# Shaping a nanobody against a fungal peptidyl-tRNA hydrolase

Our starting design is a nanobody of 119 residues, and the prediction cannot say with confidence how it sits on its target, a peptidyl-tRNA hydrolase from Agaricomycotina. All the structures and outcomes here are computed rather than measured, so real binding may differ.

Here is the target: MQIVVRRDLLEAEGWGVGPLMAQVAHATAAVLHETKDAADTLAYMDDLKNMRKAVLQTTDEKSLRRLSELLLGASPSVPHHMWIEQPEDVPTCIALAPNRRDNRIKKALDKAGCRLWRG

And here is the starting binder: QVQLVESGGGLVQPGGSLRLSCAASGSNIKIQFAGWYRQAPGEQRESVASMAGSGKTNYADSVKGRFTISRDNAKNTVALQMNSLKPEDTAVYYCHAAIQTGRSQRLYWGQGTQVTVSS

A model of the two together, with the target as the first chain:
Amino acid sequence: MQIVVRRDLLEAEGWGVGPLMAQVAHATAAVLHETKDAADTLAYMDDLKNMRKAVLQTTDEKSLRRLSELLLGASPSVPHHMWIEQPEDVPTCIALAPNRRDNRIKKALDKAGCRLWRG
Amino acid sequence: QVQLVESGGGLVQPGGSLRLSCAASGSNIKIQFAGWYRQAPGEQRESVASMAGSGKTNYADSVKGRFTISRDNAKNTVALQMNSLKPEDTAVYYCHAAIQTGRSQRLYWGQGTQVTVSS
Repeated sequence: MQIVVRRDLLEAEGWGVGPLMAQVAHATAAVLHETKDAADTLAYMDDLKNMRKAVLQTTDEKSLRRLSELLLGASPSVPHHMWIEQPEDVPTCIALAPNRRDNRIKKALDKAGCRLWRG
Repeated sequence: QVQLVESGGGLVQPGGSLRLSCAASGSNIKIQFAGWYRQAPGEQRESVASMAGSGKTNYADSVKGRFTISRDNAKNTVALQMNSLKPEDTAVYYCHAAIQTGRSQRLYWGQGTQVTVSS
């Protein structure tokens, strides 16, 4: 499953690595709970040995929101959860529901400037 | 308890017009972006029109120049003005939106409203 985190939270907004890890955990838990009855989520959760996650980065809030728009606009739309940290009202992270990474997902991630987290 | 409720469907003659409306209900909710989809019997659900958070619009080629998506942020509503309707526009029309509810933004579907274009 793919999880996309804003790189600017680390590099520009002064967030520590610990809080960023918490965002990943929040979004992941939320999307798995929301899609618990979906076939792809059931298969993902049943196979703990191969429970892989790709943590990706995107530049900023604008690109993170662009990803959500592209996922809605896909055919079929791609289930995902965007975590909003409170009280700051800051979107931090998107977790896609477990999926078979196909061309519509590859295109959405690419158009939103998502790439593997480095560093 | 987020609900998307469509209205404005019905029976109309070819060349006629309809205005669909989609209202989001619930506490502390905000439609971030939305689109309209349609599904005819025996066909796959297809995107008709969408509006990004920025207000940028996209339309299916089959409806360009005839349909107009609009949004009222104050009322938390999205509308689809459908002009010059054709029999091939007959379908169930669905509102599909990304809605923020506090710490979460996820995708929602409305229940659908029937549009029938027939003489």

Numbering runs sequentially along each chain, without an antibody scheme. Each round changes the incumbent, our best binder so far.

## Round 1: Q105->L

We begin in the binder's CDR3 loop, where Q105 has no reliable contacts to describe. Q105->L: a worse binder, by prediction. The leucine variant has no settled pose either, so contacts cannot tell us why. The starting design stays.

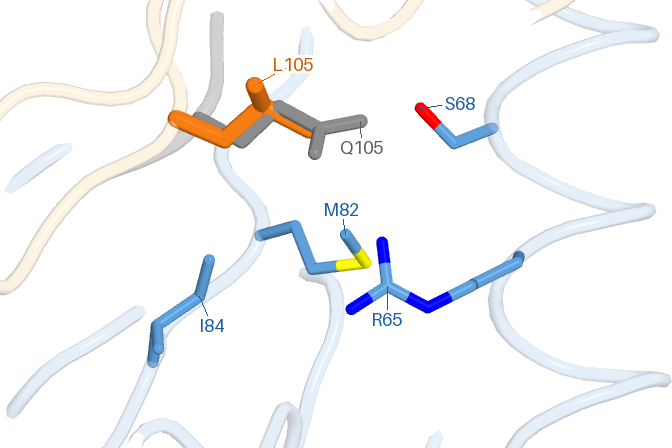
Q105->L near target R65, S68, M82 and I84, with the old side chain gray, the new one orange and target residues blue. Dashes in these pictures mark polar contacts in a single prediction; a bond that most other predictions lack is treated as absent in the text.

## Round 2: S104->A

Next door, S104, also without a known partner, loses its hydroxyl. Against the target, the S104->A variant is predicted to perform worse than the incumbent. Its placement remains too uncertain to suggest a reason, and we keep serine.

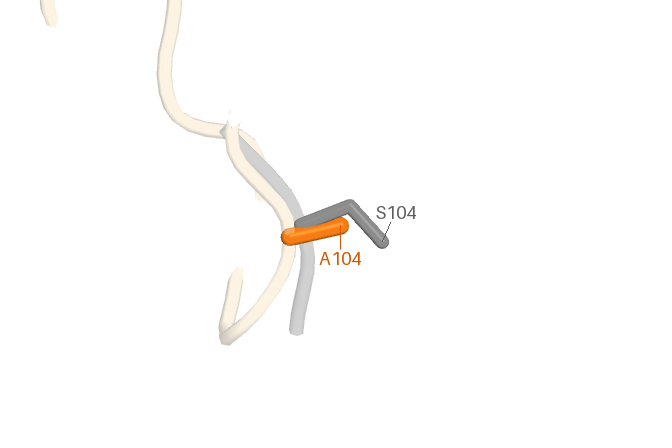
S104->A, with the old binder laid onto the new pose and no target residue close enough to draw.

## Round 3: H96->V

Let's talk about H96->V, at the base of CDR3, where we cannot yet say what the histidine touches. The change is expected to hurt binding. Again no trustworthy pose emerges to explain it, and histidine stays.

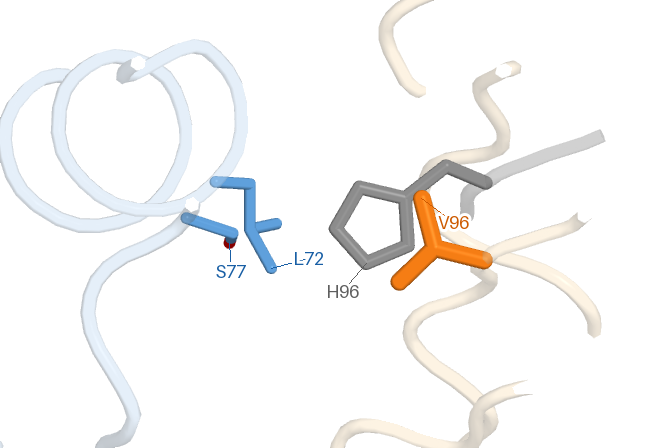
H96->V, with target L72 and S77.

## Round 4: G102->R

G102 in CDR3 has no side chain and no established contact. The binder with G102->R outbinds the incumbent in the prediction and takes its place.

Now we have a pose to read: R102 hydrogen-bonds to target Q86 through both its backbone and its side chain. Those bonds may anchor the loop, and replacing a flexible glycine may also steady its shape.

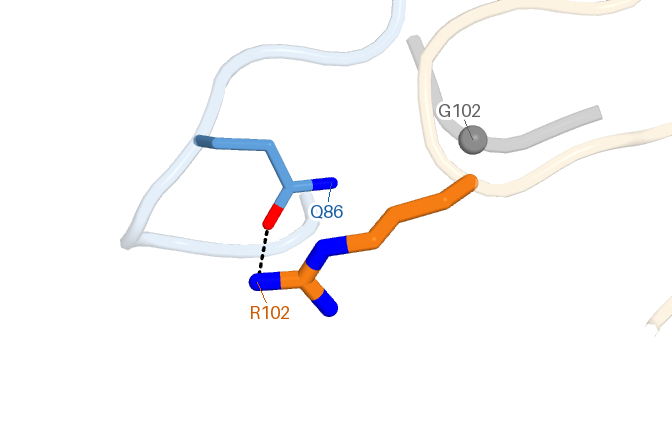
G102->R, with target Q86.

## Round 5: S104->A

We return to S104, which now rests against target H81. As a result of S104->A, predicted affinity is gained, and we carry alanine forward.

A104 keeps the H81 contact, perhaps fitting there more easily without a hydroxyl to bury. Notice that this same change lost in round 2: its value depends on the rest of the loop.

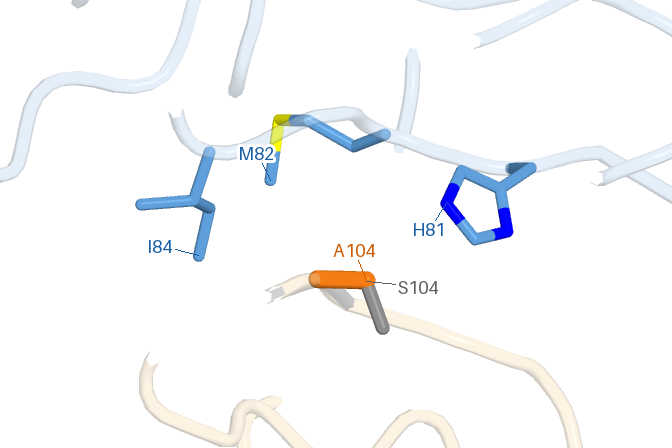
S104->A, with target H81, M82 and I84.

## Round 6: Q100->E

Q100 in CDR3 hydrogen-bonds to target R65 and lies against target I84. After Q100->E, the binder is predicted to bind tighter, and it becomes the incumbent.

E100 still meets I84 and now forms a salt bridge with R65. Glutamate is almost the same shape as glutamine, so the gain probably comes from setting a negative charge beside a positive one.

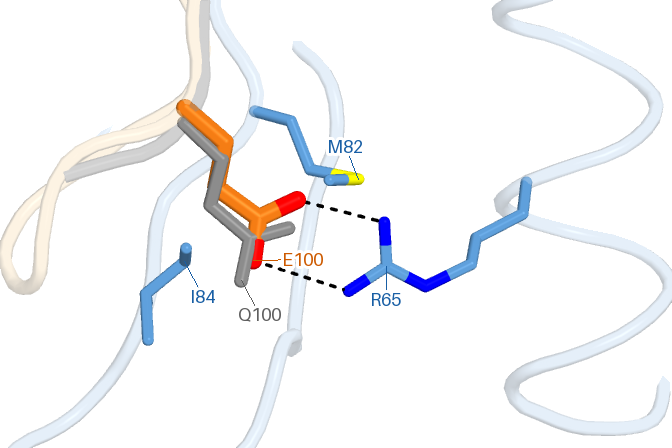
Q100->E, with target R65, M82 and I84.

## Round 7: A98->S and R103->N

In CDR3, A98 touches target L72, while R103 leans on target Q86 and shares a backbone hydrogen bond with target I84. A98->S with R103->N: a worse binder, as modelled, so we keep neither.

S98 still touches L72. N103 holds the backbone bond but loses Q86, and binder L107 picks up target P79. The cost could be the lost packing or a hydroxyl beside a leucine; we cannot separate them.

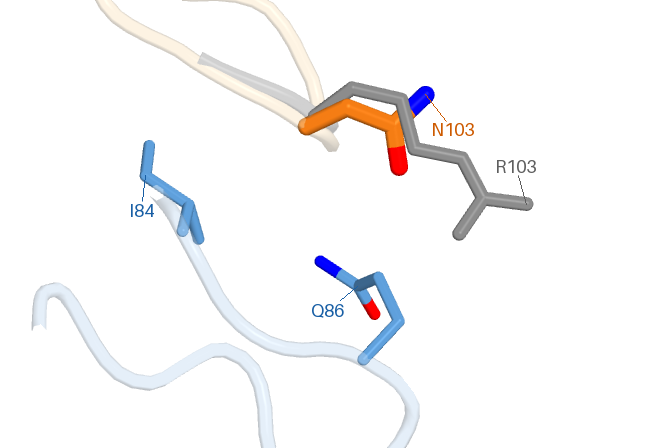
R103->N, with target I84 and Q86.

## Round 8: Q105->I and L107->I

Binder Q105 hydrogen-bonds to target S68, and both packs against and pairs backbones with target M82. Further along CDR3, L107 contacts target L72 and H80. The variant with Q105->I and L107->I is predicted to perform far worse than the incumbent, and we drop it.

I105 keeps M82 but loses S68, and I107 keeps only L72. Binder Y37 and H96 also lose their hydrogen bonds to target S77. Isoleucine branches close to the backbone and may fit awkwardly here, though either change could be responsible.

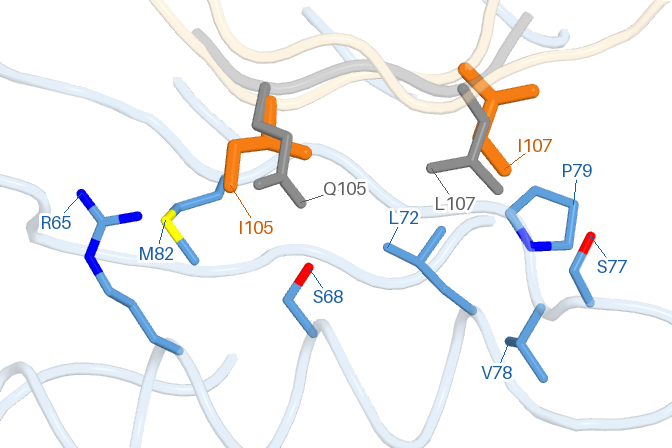
Q105->I and L107->I, with target R65, S68, L72, S77, V78, P79 and M82.

## Round 9: R103->Y and R106->H

Let's talk about R103->Y and R106->H, both in CDR3. R103 has its contacts with target I84 and Q86, while R106 lies against target H81 and E34, forming a salt bridge with the latter. The pair is expected to hurt binding, so both arginines stay.

Y103 preserves the old contacts. H106 keeps the packing but offers E34 a hydrogen bond in place of the salt bridge, and binder Y37 loses its bond to target S77. Weaker charge pairing is a plausible cause, though it is not tested alone.

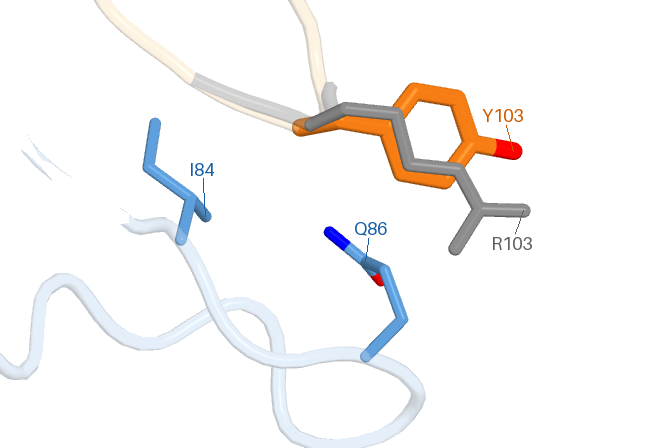
R103->Y, with target I84 and Q86.

## Round 10: Q105->L

We revisit Q105, with its hydrogen bond to target S68 and its hold on target M82. The binder with Q105->L outbinds the incumbent in the computation, and leucine is carried forward.

L105 gives up S68 but keeps the packing and backbone bond with M82. A hydrophobic side chain probably suits that methionine, provided the loop has a settled place, which it lacked in round 1. So losing S68 is unlikely to explain round 8 by itself.

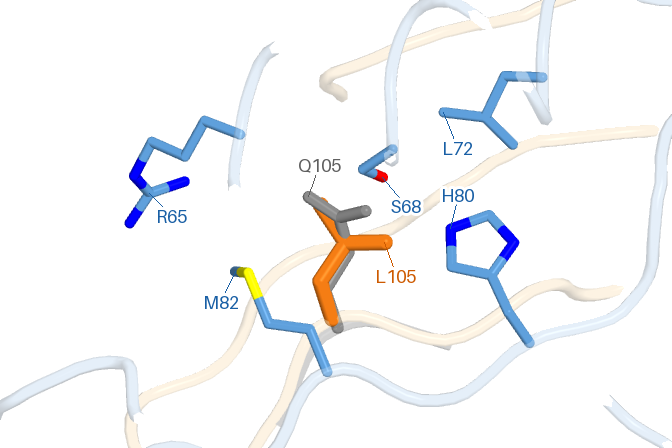
Q105->L, with target R65, S68, L72, H80 and M82.

## Round 11: A104->I

Binder A104 sets its methyl group against target H81. As a result of A104->I, a great deal of predicted affinity is lost, and alanine stays.

The binder can no longer be placed with confidence. Both neighboring residues pair their backbones with the target in the incumbent, so a bulky side chain between them may force that pairing apart.

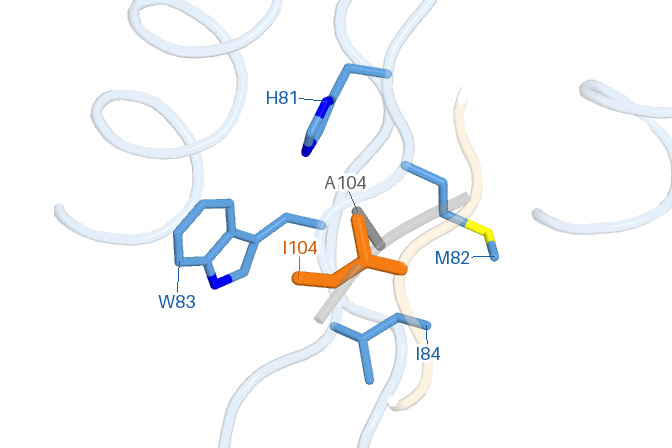
A104->I, with the variant laid onto the earlier design's pose beside target H81, M82, W83 and I84.

## Round 12: F33->M and A52->L

F33 in CDR1 touches target L72, and A52 in CDR2 has no consistent partner. After F33->M and A52->L, the binder is expected to bind tighter, and we keep both.

M33 stays on L72, while L52 reaches target L72 and G73. The longer leucine may extend the hydrophobic cover on this helix, and flexible methionine may accommodate it, but the credit belongs to the pair.

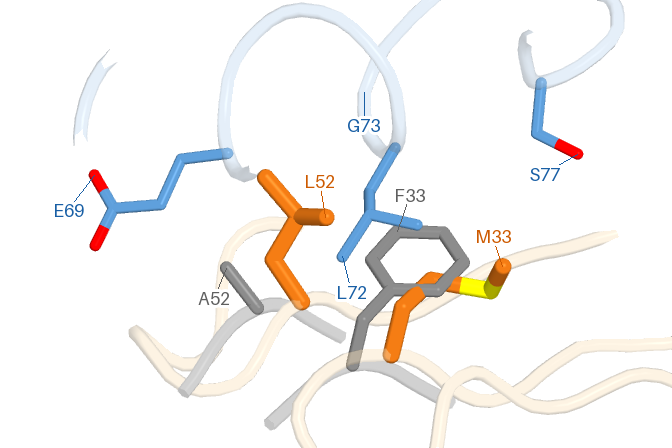
F33->M and A52->L, with target E69, L72, G73 and S77.

## Round 13: Q32->R

Q32 in CDR1 only grazes target R65 and L72. The Q32->R variant is predicted to perform on par with the incumbent, which stays.

R32 brings a positive charge close to R65. You might expect a penalty, but a flexible side chain at the rim may leave the repulsion screened by water.

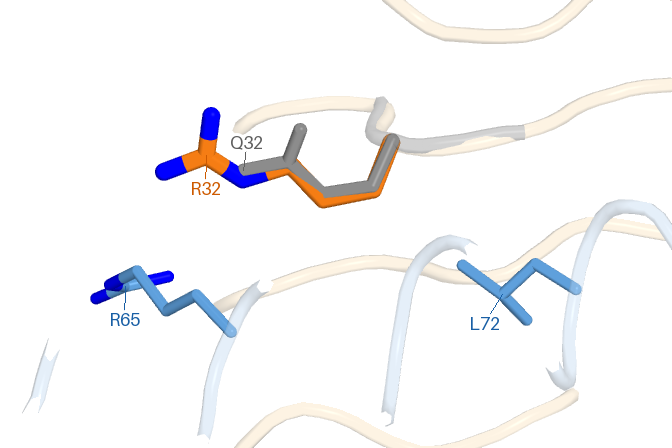
Q32->R, with target R65 and L72.

## Round 14: T101->N

Let's talk about T101->N, at a CDR3 position that just brushes target I84. It leaves predicted binding about the same, and we keep threonine. N101 brushes I84 just as lightly, suggesting that neither side chain contributes much.

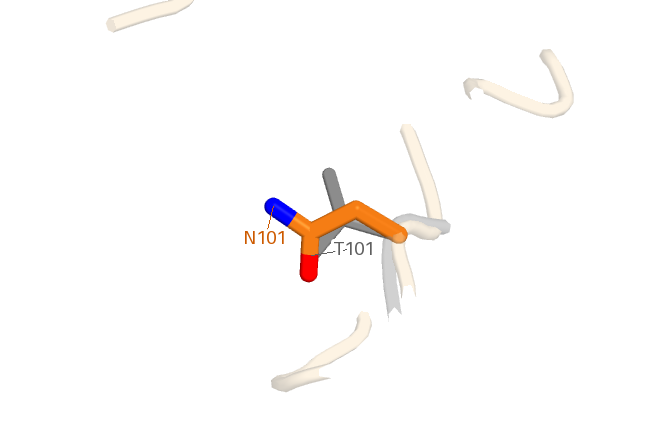
T101->N, with no target residue close enough to draw.

## Round 15: N28->G, K30->I, I31->L and L107->F

N28, K30 and I31 in CDR1 have no lasting contact with the target, and L107 in CDR3 currently touches target L72. The binder with N28->G, K30->I, I31->L and L107->F is predicted to outbind the incumbent, and all four changes go forward.

The new CDR1 residues still find no steady partner, while F107 spans target L72, P79 and H80. Binder N58 gains a hydrogen bond to the backbone of target G73. Meanwhile binder Y37 leaves target P76, and both Y37 and H96 lose their bonds to target S77. The broad aromatic ring is a tempting explanation, but the CDR1 changes could matter indirectly.

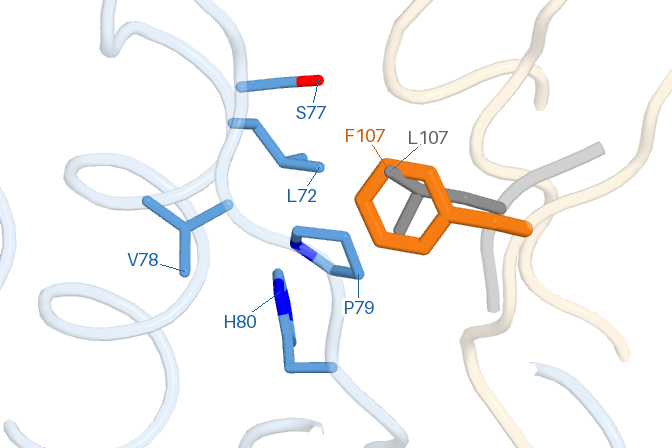
L107->F, with target L72, S77, V78, P79 and H80.

## Round 16: L52->Y

L52 in CDR2 lies against target L72 and G73. As a result of L52->Y, predicted affinity is lost, so leucine stays.

Y52 touches the same residues, and binder R106 and F107 gain contacts with target H81 and S77, respectively. But binder M33 loses L72, and N58 loses its bond to G73. The larger ring may push its neighbors off the helix.

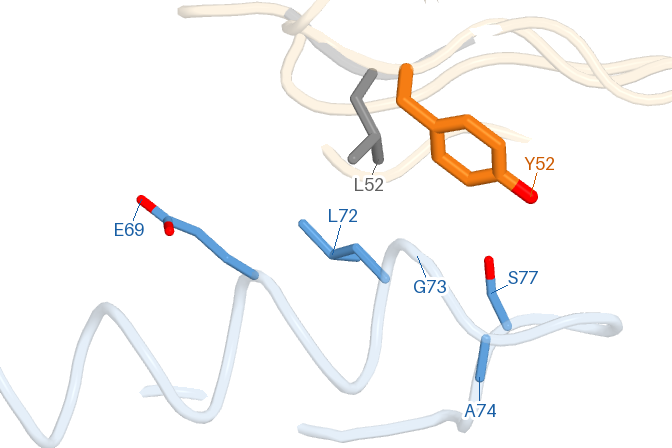
L52->Y, with target E69, L72, G73, A74 and S77.

## The resulting design and what the target wants

The best design comes from round 15. It has a confidently modelled interface and is predicted to bind far better than the start. It carries N28->G, K30->I, I31->L, F33->M, A52->L, Q100->E, G102->R, S104->A, Q105->L and L107->F.

Here is its sequence: QVQLVESGGGLVQPGGSLRLSCAASGSGIILQMAGWYRQAPGEQRESVASMLGSGKTNYADSVKGRFTISRDNAKNTVALQMNSLKPEDTAVYYCHAAIETRRALRFYWGQGTQVTVSS

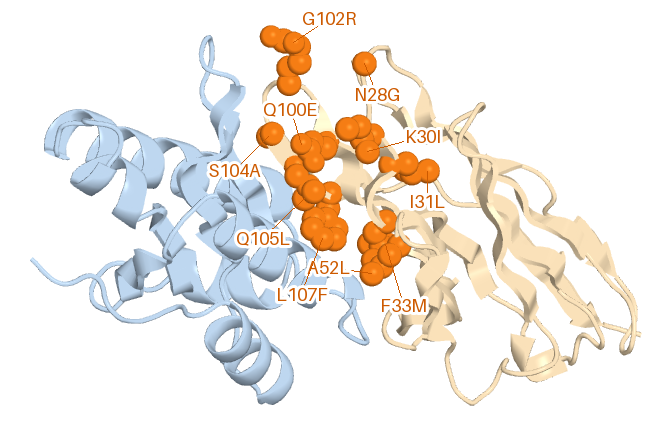
The whole final complex, with the target pale blue, the binder pale orange and side chains that differ from the start as orange spheres.

So what do the predictions favor? First, a CDR3 that runs along the target's strand, with binder positions 103 and 105 pairing backbones with target I84 and M82. Arginine at 102 accompanies the first confident pose, although only its backbone bond to target Q86 remains at the end. With the loop in place, they favor a small alanine at 104 against target H81 and leucine at 105 against target H80 and M82.

Second, they favor opposite charges on either side: glutamate at binder position 100 for target R65 and, less certainly, arginine at 106 for target E34. Third, they favor hydrophobic cover over target L72, supplied by binder M33, L52, A98 and F107, with N58 bonding to target G73 alongside.

They argue against isoleucine at 104 and tyrosine at 52, probably because of bulk. They also disfavor three combinations: isoleucines at 105 and 107, serine at 98 with asparagine at 103, and tyrosine at 103 with histidine at 106. And they caution against dismissing a change before the binder has a pose, since alanine at 104 and leucine at 105 help only afterward.